# Redesigning a minibinder against an HxlR-type protein

The target was an HTH hxlR-type domain-containing protein from Bacillota.

Target sequence: MAESNKKTFYCNVELSLDIIGGKWKPLIIHHIGGAGVIRYGQLKRKIPNINERVLSRQLRELEEANLIQRKIYDEVPPRVEYSLIGMGKTLVPILNELGSWGAEYNQTYQHGEVDFENEYTE

Starting minibinder: SGNPTDYFYYLMDQKYGGDDDDENEEQDRKWKRKKEEYLQYVAENGAETDEEIYELMKAFFAR

This is the structural model for those sequences.
Amino acid sequence: MAESNKKTFYCNVELSLDIIGGKWKPLIIHHIGGAGVIRYGQLKRKIPNINERVLSRQLRELEEANLIQRKIYDEVPPRVEYSLIGMGKTLVPILNELGSWGAEYNQTYQHGEVDFENEYTE
Amino acid sequence: SGNPTDYFYYLMDQKYGGDDDDENEEQDRKWKRKKEEYLQYVAENGAETDEEIYELMKAFFAR
């Protein structure tokens, strides 16, 4: 009966994009993976163009997809941390390869400029 | 140690988050209005520490 609630996909790429597609989810996963453990404010600084409502929703969706975990610690005020879990960790090398492809494309066609400042902030 | 701002955005999503599109001007206005209401509430009550801000935050979201 719940079968009618499942989407049908016509290739695995389409399936993958339904889970982690869009402008923001790959970037969020990439930066959480790079940091290991990250707080909301730190993540927002890594993706400065995302607005706060959208970032909050994207994080909730990634948690619902079992790709990240949110840990809320019993401190005052509470500390809230995000990290990759399960299959979320397996996406790191995949996204790194996507980045390598993008760099190669850009070297060939001069599509844009990449500012690595956010990759080195700590 | 915790950061009240990080927890604020968690609570904002819990109470005012939706399953709408990323491009939603009405939801952006509502989110922005609630954020400004919160900042005004904290300012009017004069919190000086993160612990005091957290207490006001809990009071704000309990309304």
């Amino acid at each position: 009966m719940a079968e009618s609630n499942k989407k049908t996909f016509y290739c695995n790429v389409e399936l993958s994009l339904d889970i982690i597609g869009g402008k923001w989810k790959p970037l969020i996963i990439h930066h959480i993976g790079g940091a290991g453990v990250i707080r909301y404010g730190q993540l927002k600084r890594k993706i400065p163009n995302i607005n706060e409502r959208v970032l909050s929703r994207q994080l909730r969706e990634l948690e619902e997809a079992n790709l990240i975990q949110r840990k809320i610690y019993d401190e005052v005020p509470p500390r809230v941390e995000y990290s990759l879990i399960g299959m979320g960790k397996t996406l790191v090398p995949i996204l790194n390869e996507l980045g390598s492809w993008g760099a190669e494309y850009n070297q060939t066609y001069q599509h844009g400029e990449v500012d690595f400042e956010n990759e080195y902030t700590e | 140690s915790g950061n009240p701002t990080d927890y604020f955005y968690y609570l904002m999503d819990q109470k005012y988050g939706g399953d709408d599109d990323d491009e939603n001007e009405e939801q952006d206005r509502k989110w922005k209005r609630k954020k400004e209401e919160y900042l005004q509430y904290v300012a009017e009550n004069g919190a000086e520490t993160d612990e005091e801000i957290y207490e006001l935050m809990k009071a704000f979201f309990a309304r």

All structures and binding effects described here were predicted by computer, not measured.

## Design 1: Y9L/D13L/D20E

With Y9L/D13L/D20E, predicted binding was far weaker than at the start. The binder's Tyr9 had hydrogen-bonded to target Glu52, while Asp13 and Asp20 had formed salt bridges with target Arg60 and Arg53, respectively. Leucine can make neither kind of bond, a plausible cost, but the mutant could not be placed reliably on the target.

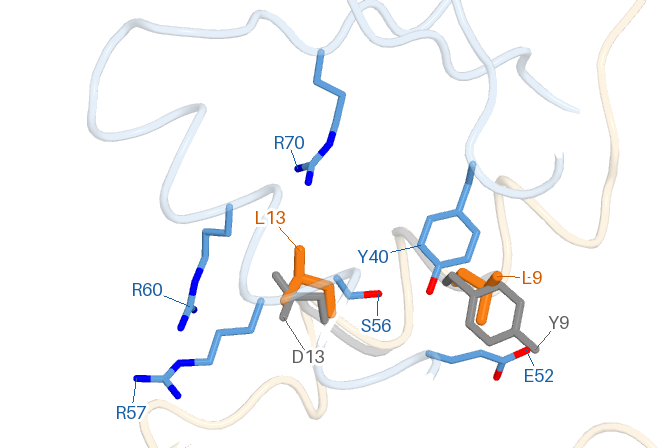
D13L and Y9L near target Tyr40, Glu52 and Arg60, with old side chains gray, new ones orange and target residues blue. Only one of the repeated predictions is pictured each time, with dashes for its possible hydrogen bonds; some don't hold up in repeat predictions, and the text doesn't count them.

## Design 2: N24D/Q27A/K30I

N24D/Q27A/K30I ranked higher than the start and became the running best. Binder Ala27 still rested against target Arg53, Asp24 only grazed it, and position 30 stayed off the interface. The binder's Asp21 backbone gained a hydrogen bond to Arg53, while its Asp19 lost a salt bridge to target Arg60. This exchange did not clearly explain the gain.

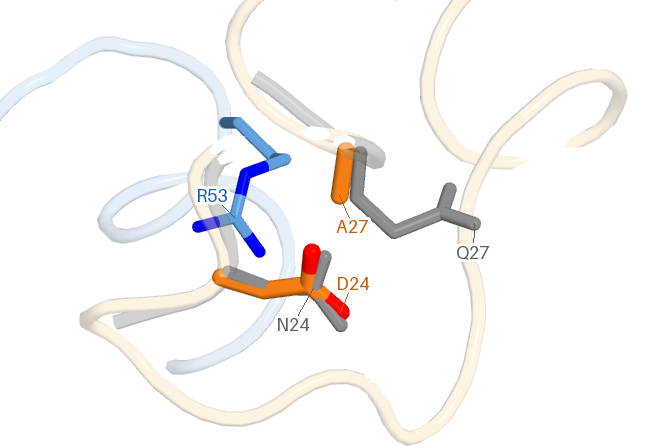
Q27A and N24D beside target Arg53.

## Design 3: D6R/D50K/E51A

D6R/D50K/E51A was predicted to destabilize the complex severely, leaving no trustworthy bound structure. Binder Asp6 had paired with target Arg39 and hydrogen-bonded to the Gly41 backbone, so an arginine there may have been repelled. The other mutations replaced residues that had touched target Pro77 and Val76.

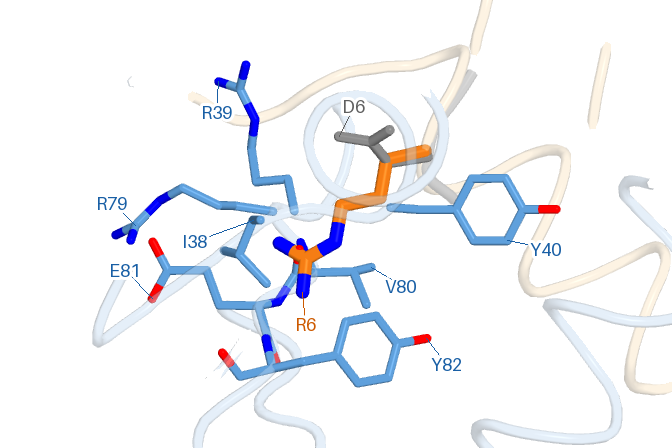
D6R laid onto the earlier design's pose, near target Arg39, Tyr40 and Val80.

## Design 4: S1K/D28R

Computed binding went down with S1K/D28R. Binder Asp28 had hydrogen-bonded to target Asn51 and paired with Arg53; its replacement brought a positive charge near that arginine, probably unfavorably. At binder position 1, a backbone hydrogen bond moved from target Glu75 to Arg39.

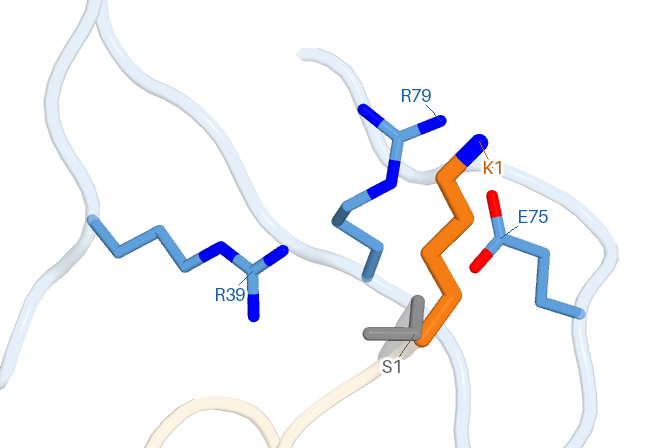
S1K near target Arg39, Glu75 and Arg79.

## Design 5: P4G/D19S/Y54V

P4G/D19S/Y54V ranked lower than the running best. Binder Gly4 hardly reached target Pro77, and Val54 lost the tyrosine's contact with target Pro78. Smaller residues probably covered this nonpolar loop less well, and a new hydrogen bond from the binder's Ser19 backbone to target Arg57 apparently did not compensate.

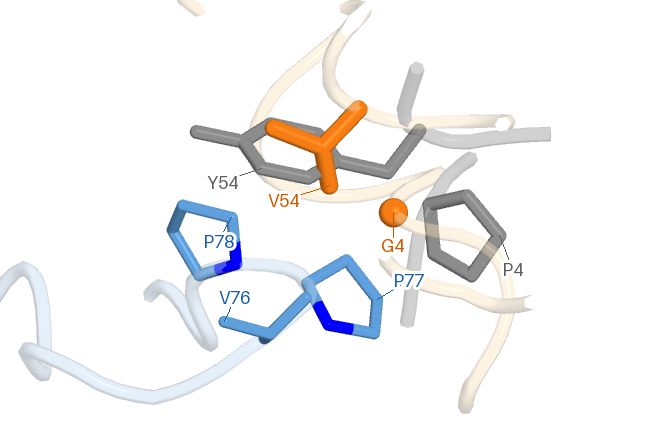
Y54V and P4G beside target Val76, Pro77 and Pro78.

## Design 6: Y7G/Y54H

Y7G/Y54H made the design less likely to bind, by the model. Removing the binder's Tyr7 ring left that position scarcely touching target Pro78 and Val80, while binder His54 kept Val76 and Pro78 but lost Pro77. Both mutations may have left nonpolar target surface exposed.

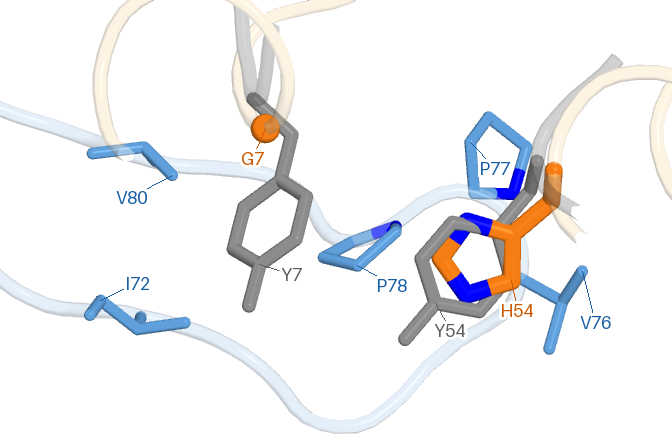
Y54H and Y7G around target Val76, Pro77, Pro78 and Val80.

## Design 7: D22G/Y54L

Predicted binding was weaker with D22G/Y54L. Binder Asp22 had formed a salt bridge with target Arg57 and hydrogen bonds with target Trp24 and Gln58, which glycine gave up. Binder Leu54 reached the same loop residues as the tyrosine, though perhaps less snugly. Either mutation could have been responsible.

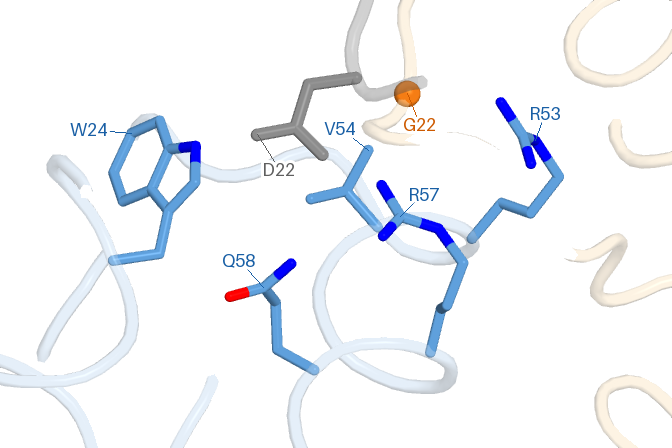
D22G near target Trp24, Arg53, Arg57 and Gln58.

## Design 8: P4L/D6Y/W31N

P4L/D6Y/W31N ranked far lower, and its position on the target was uncertain. The binder lost both the Asp6 charge facing target Arg39 and the broad Trp31 ring that had lain against target Glu52, Arg53 and Ser56. Either loss could have mattered.

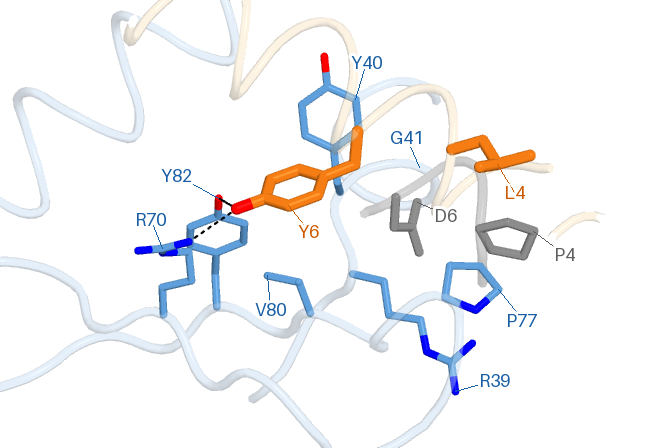
D6Y and P4L near target Arg39, Tyr40 and Pro77.

## Design 9: D22Y/A27D

Computed binding fell sharply with D22Y/A27D. Binder Tyr22 made no lasting contact in place of the aspartate's polar network, and Asp27 only skimmed target Arg53. Aspartate also favors helices less than alanine does, so it may have unsettled the binder's second helix.

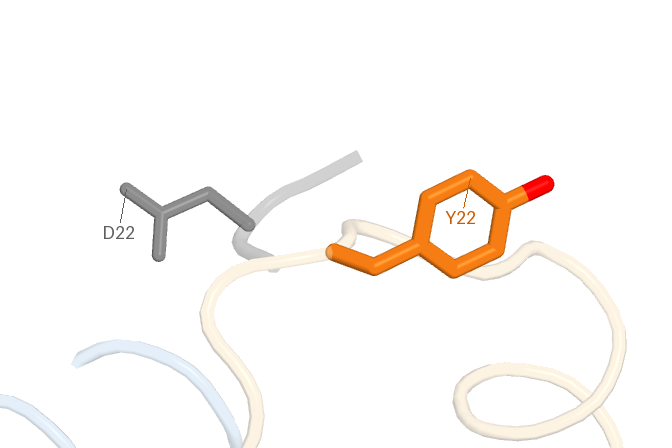
D22Y, with the old binder laid onto the new pose and no target residue near enough to draw.

## Design 10: P4L/E23N

P4L/E23N was predicted to stabilize the complex, and both mutations were carried forward. Binder Leu4 kept the contact with target Pro77, while neighboring Asn3 gained a hydrogen bond to the Pro77 backbone and settled against Pro77 and Pro78. Binder Asn23 remained peripheral. Replacing the rigid proline may have let the first helix adjust, although neither mutation was tested alone.

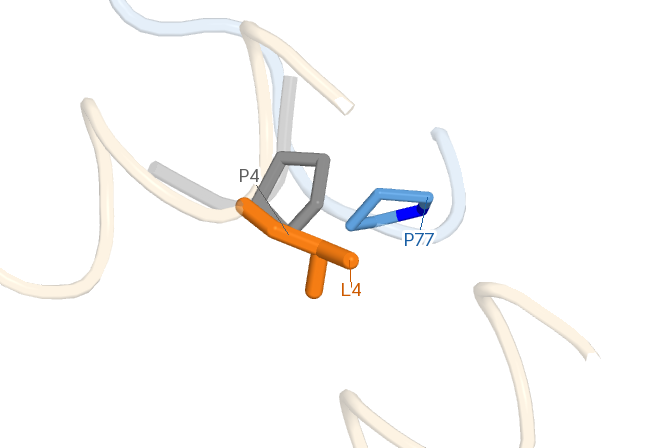
P4L beside target Pro77.

## Design 11: N3S/L4I/A27D

N3S/L4I/A27D ranked below the new running best. Binder Ser3 lost the asparagine's hydrogen bond and most of its contact with target Pro77, Pro78 and Arg79, whereas binder Ile4 and Asp27 kept their partners. Serine may have been too short, though the aspartate could also have contributed.

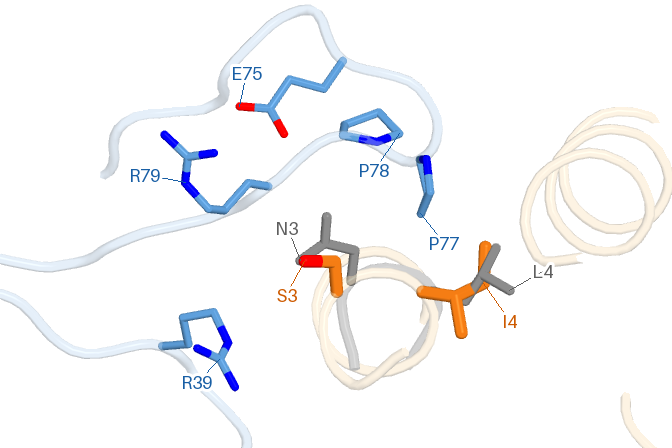
N3S and L4I near target Pro77, Pro78 and Arg79.

## Design 12: D20N/D24A/D28A

D20N/D24A/D28A weakened predicted binding. Binder positions 20 and 28 lost their salt bridges to target Arg53, and position 28 also lost its hydrogen bond to target Asn51. Removing so much negative charge probably reduced attraction to this arginine-rich surface.

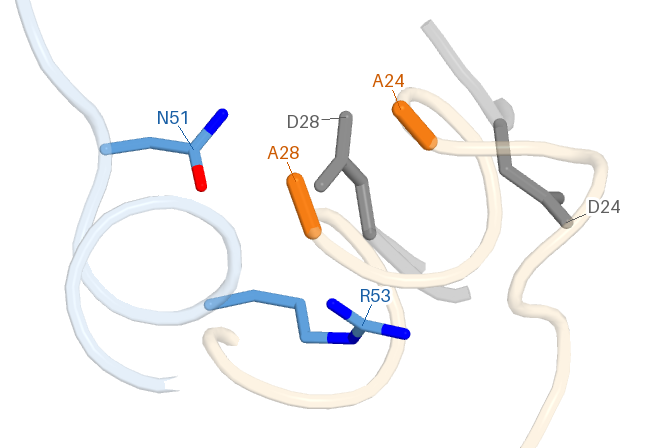
D28A and D24A near target Asn51 and Arg53.

## Design 13: D6E/Y10W/D13N

By the model, D6E/Y10W/D13N was much less likely to bind. Binder Glu6 and Trp10 kept the old partners, but neutral Asn13 lost the salt bridge to target Arg60, and binder Asn3 lost its hydrogen bond to target Pro77. The missing charge, the added bulk or both may have hurt.

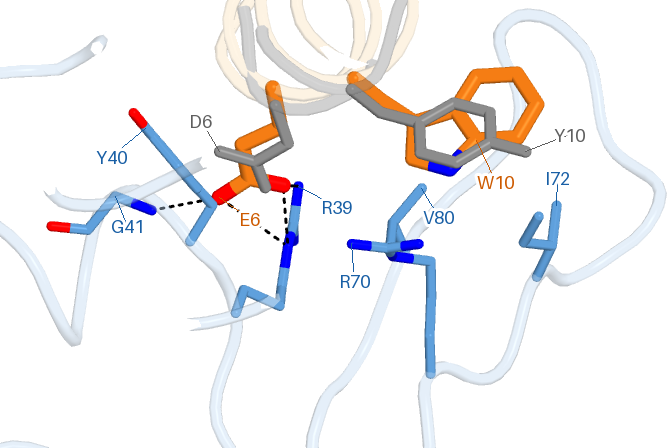
D6E and Y10W near target Arg39, Tyr40, Arg70 and Ile72.

## Design 14: A27E/D28W/Y54W

Predicted binding was far weaker with A27E/D28W/Y54W. Binder Trp28 leaned on target Arg53 without the aspartate's salt bridge or its hydrogen bond to Asn51, and Glu27 hardly reached that arginine. Binder Trp54 retained the tyrosine's partners, so the visible losses lay mainly around target Arg53.

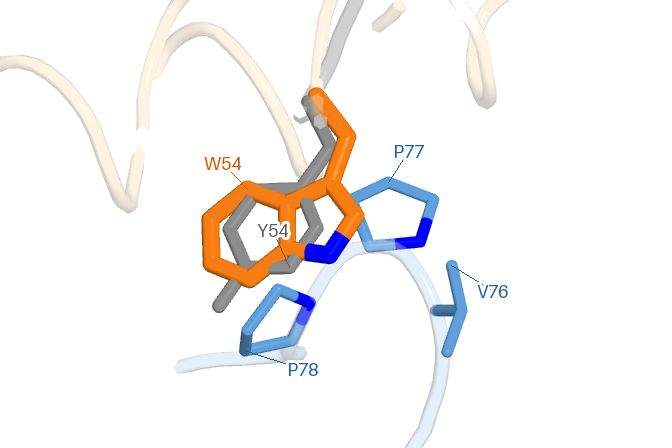
Y54W beside target Val76, Pro77 and Pro78.

## Design 15: G18I/D22T

G18I/D22T left computed binding about the same, and was not kept. Binder position 18 lost its backbone hydrogen bond to target Arg60, and Thr22 kept none of the aspartate's contacts. A new salt bridge from binder Asp24 to target Arg53 may have compensated, suggesting that Asp22 was dispensable here.

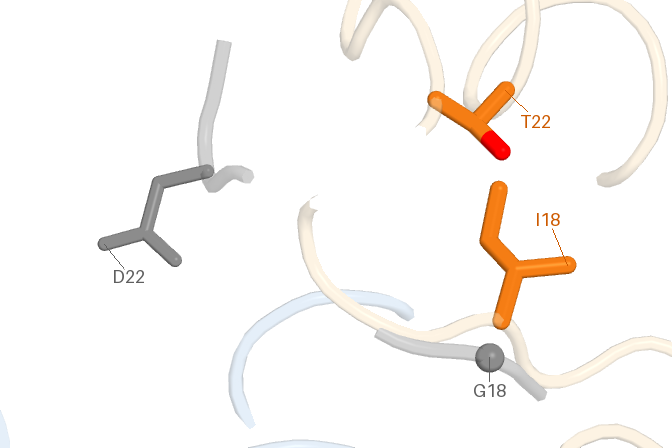
D22T and G18I, with the old binder laid onto the new pose and no target residue within drawing range.

## Design 16: D6E/Y7E/G17L

D6E/Y7E/G17L was predicted to destabilize the complex greatly. Both new glutamates paired with target Arg70, abandoning target Arg39 and Pro78, while binder Leu17 made little contact. Binder Asn3 also let go of target Pro77 and Pro78. The new salt bridges apparently could not replace the original arrangement.

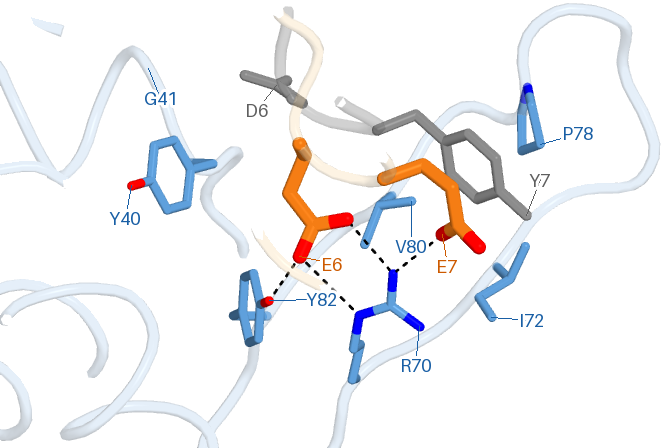
D6E and Y7E near target Tyr40, Arg70, Pro78 and Tyr82.

## Design 17: G2S/Y10L/A27Q

Computed binding went up with G2S/Y10L/A27Q, which became the running best. Binder Leu10 kept the contacts with target Arg70 and Ile72, the restored Gln27 lay against target Arg53, and Ser2 stayed marginal. Binder Asp24 gained salt bridges to target Arg53 and Arg57 as the preceding loop lost backbone hydrogen bonds to them. That trade may have helped, but no single mutation could be credited.

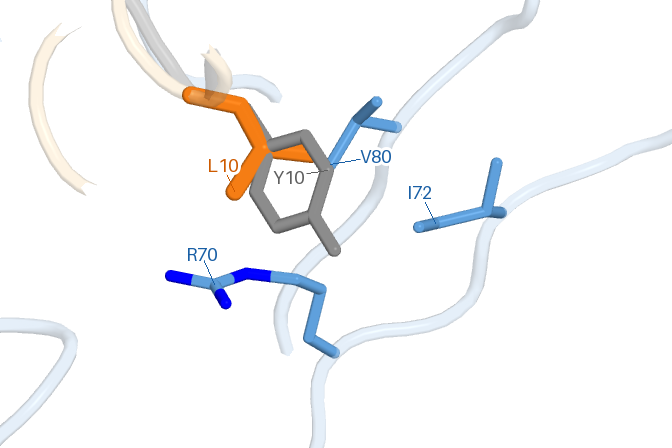
Y10L near target Arg70, Ile72 and Val80.

## Design 18: D6L/D13S/G17S

D6L/D13S/G17S ranked far below the running best and gave no dependable binding geometry. It removed the binder carboxylates that had paired with target Arg39 and Arg60, which probably held the first helix in place.

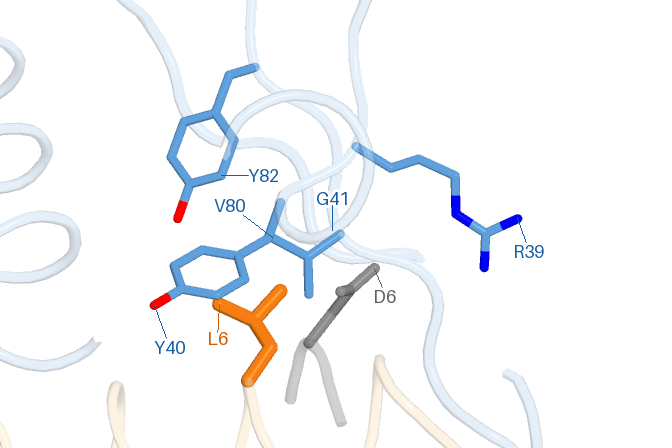
D6L near target Arg39, Tyr40 and Gly41.

## Design 19: Y9N/W31E

With Y9N/W31E, predicted binding dropped steeply. Binder Asn9 still touched target Tyr40 but no longer Glu52, while Glu31 kept the contact with target Arg53. These modest changes did not fully explain the drop; the lost rings may also have supported the binder's fold.

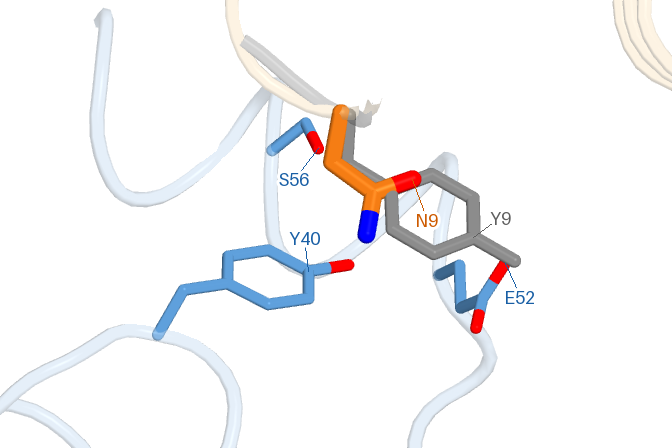
Y9N near target Tyr40, Glu52 and Ser56.

## The final design and what the predictions favored

Design 17 was the best overall, ranking far higher than the start. It carried G2S/P4L/Y10L/E23N/N24D/K30I.

Final sequence: SSNLTDYFYLLMDQKYGGDDDDNDEEQDRIWKRKKEEYLQYVAENGAETDEEIYELMKAFFAR

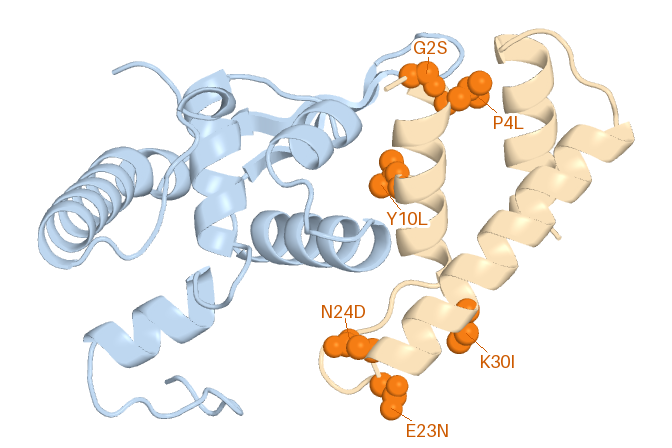
The final complex, with the target pale blue, the binder pale orange and side chains that differ from the start as orange spheres.

The predictions favored binder aspartates facing target arginines: Asp6 at Arg39, Asp13 at Arg60, Asp28 at Arg53, and Asp24 at Arg53 and Arg57. They also favored covering the target's Val76–Pro78 loop with binder Leu4, Tyr7 and Tyr54, while Asn3 hydrogen-bonded to its backbone. Elsewhere on the binder, aromatic Tyr9 and Trp31 were retained, and leucine sufficed at position 10.

The predictions argued against neutralizing or reversing those acidic charges, lengthening Asp6 to glutamate, shrinking the side chains over the target's loop, or placing an acid at binder position 27. Because every design combined mutations, these preferences remained inferences rather than isolated effects.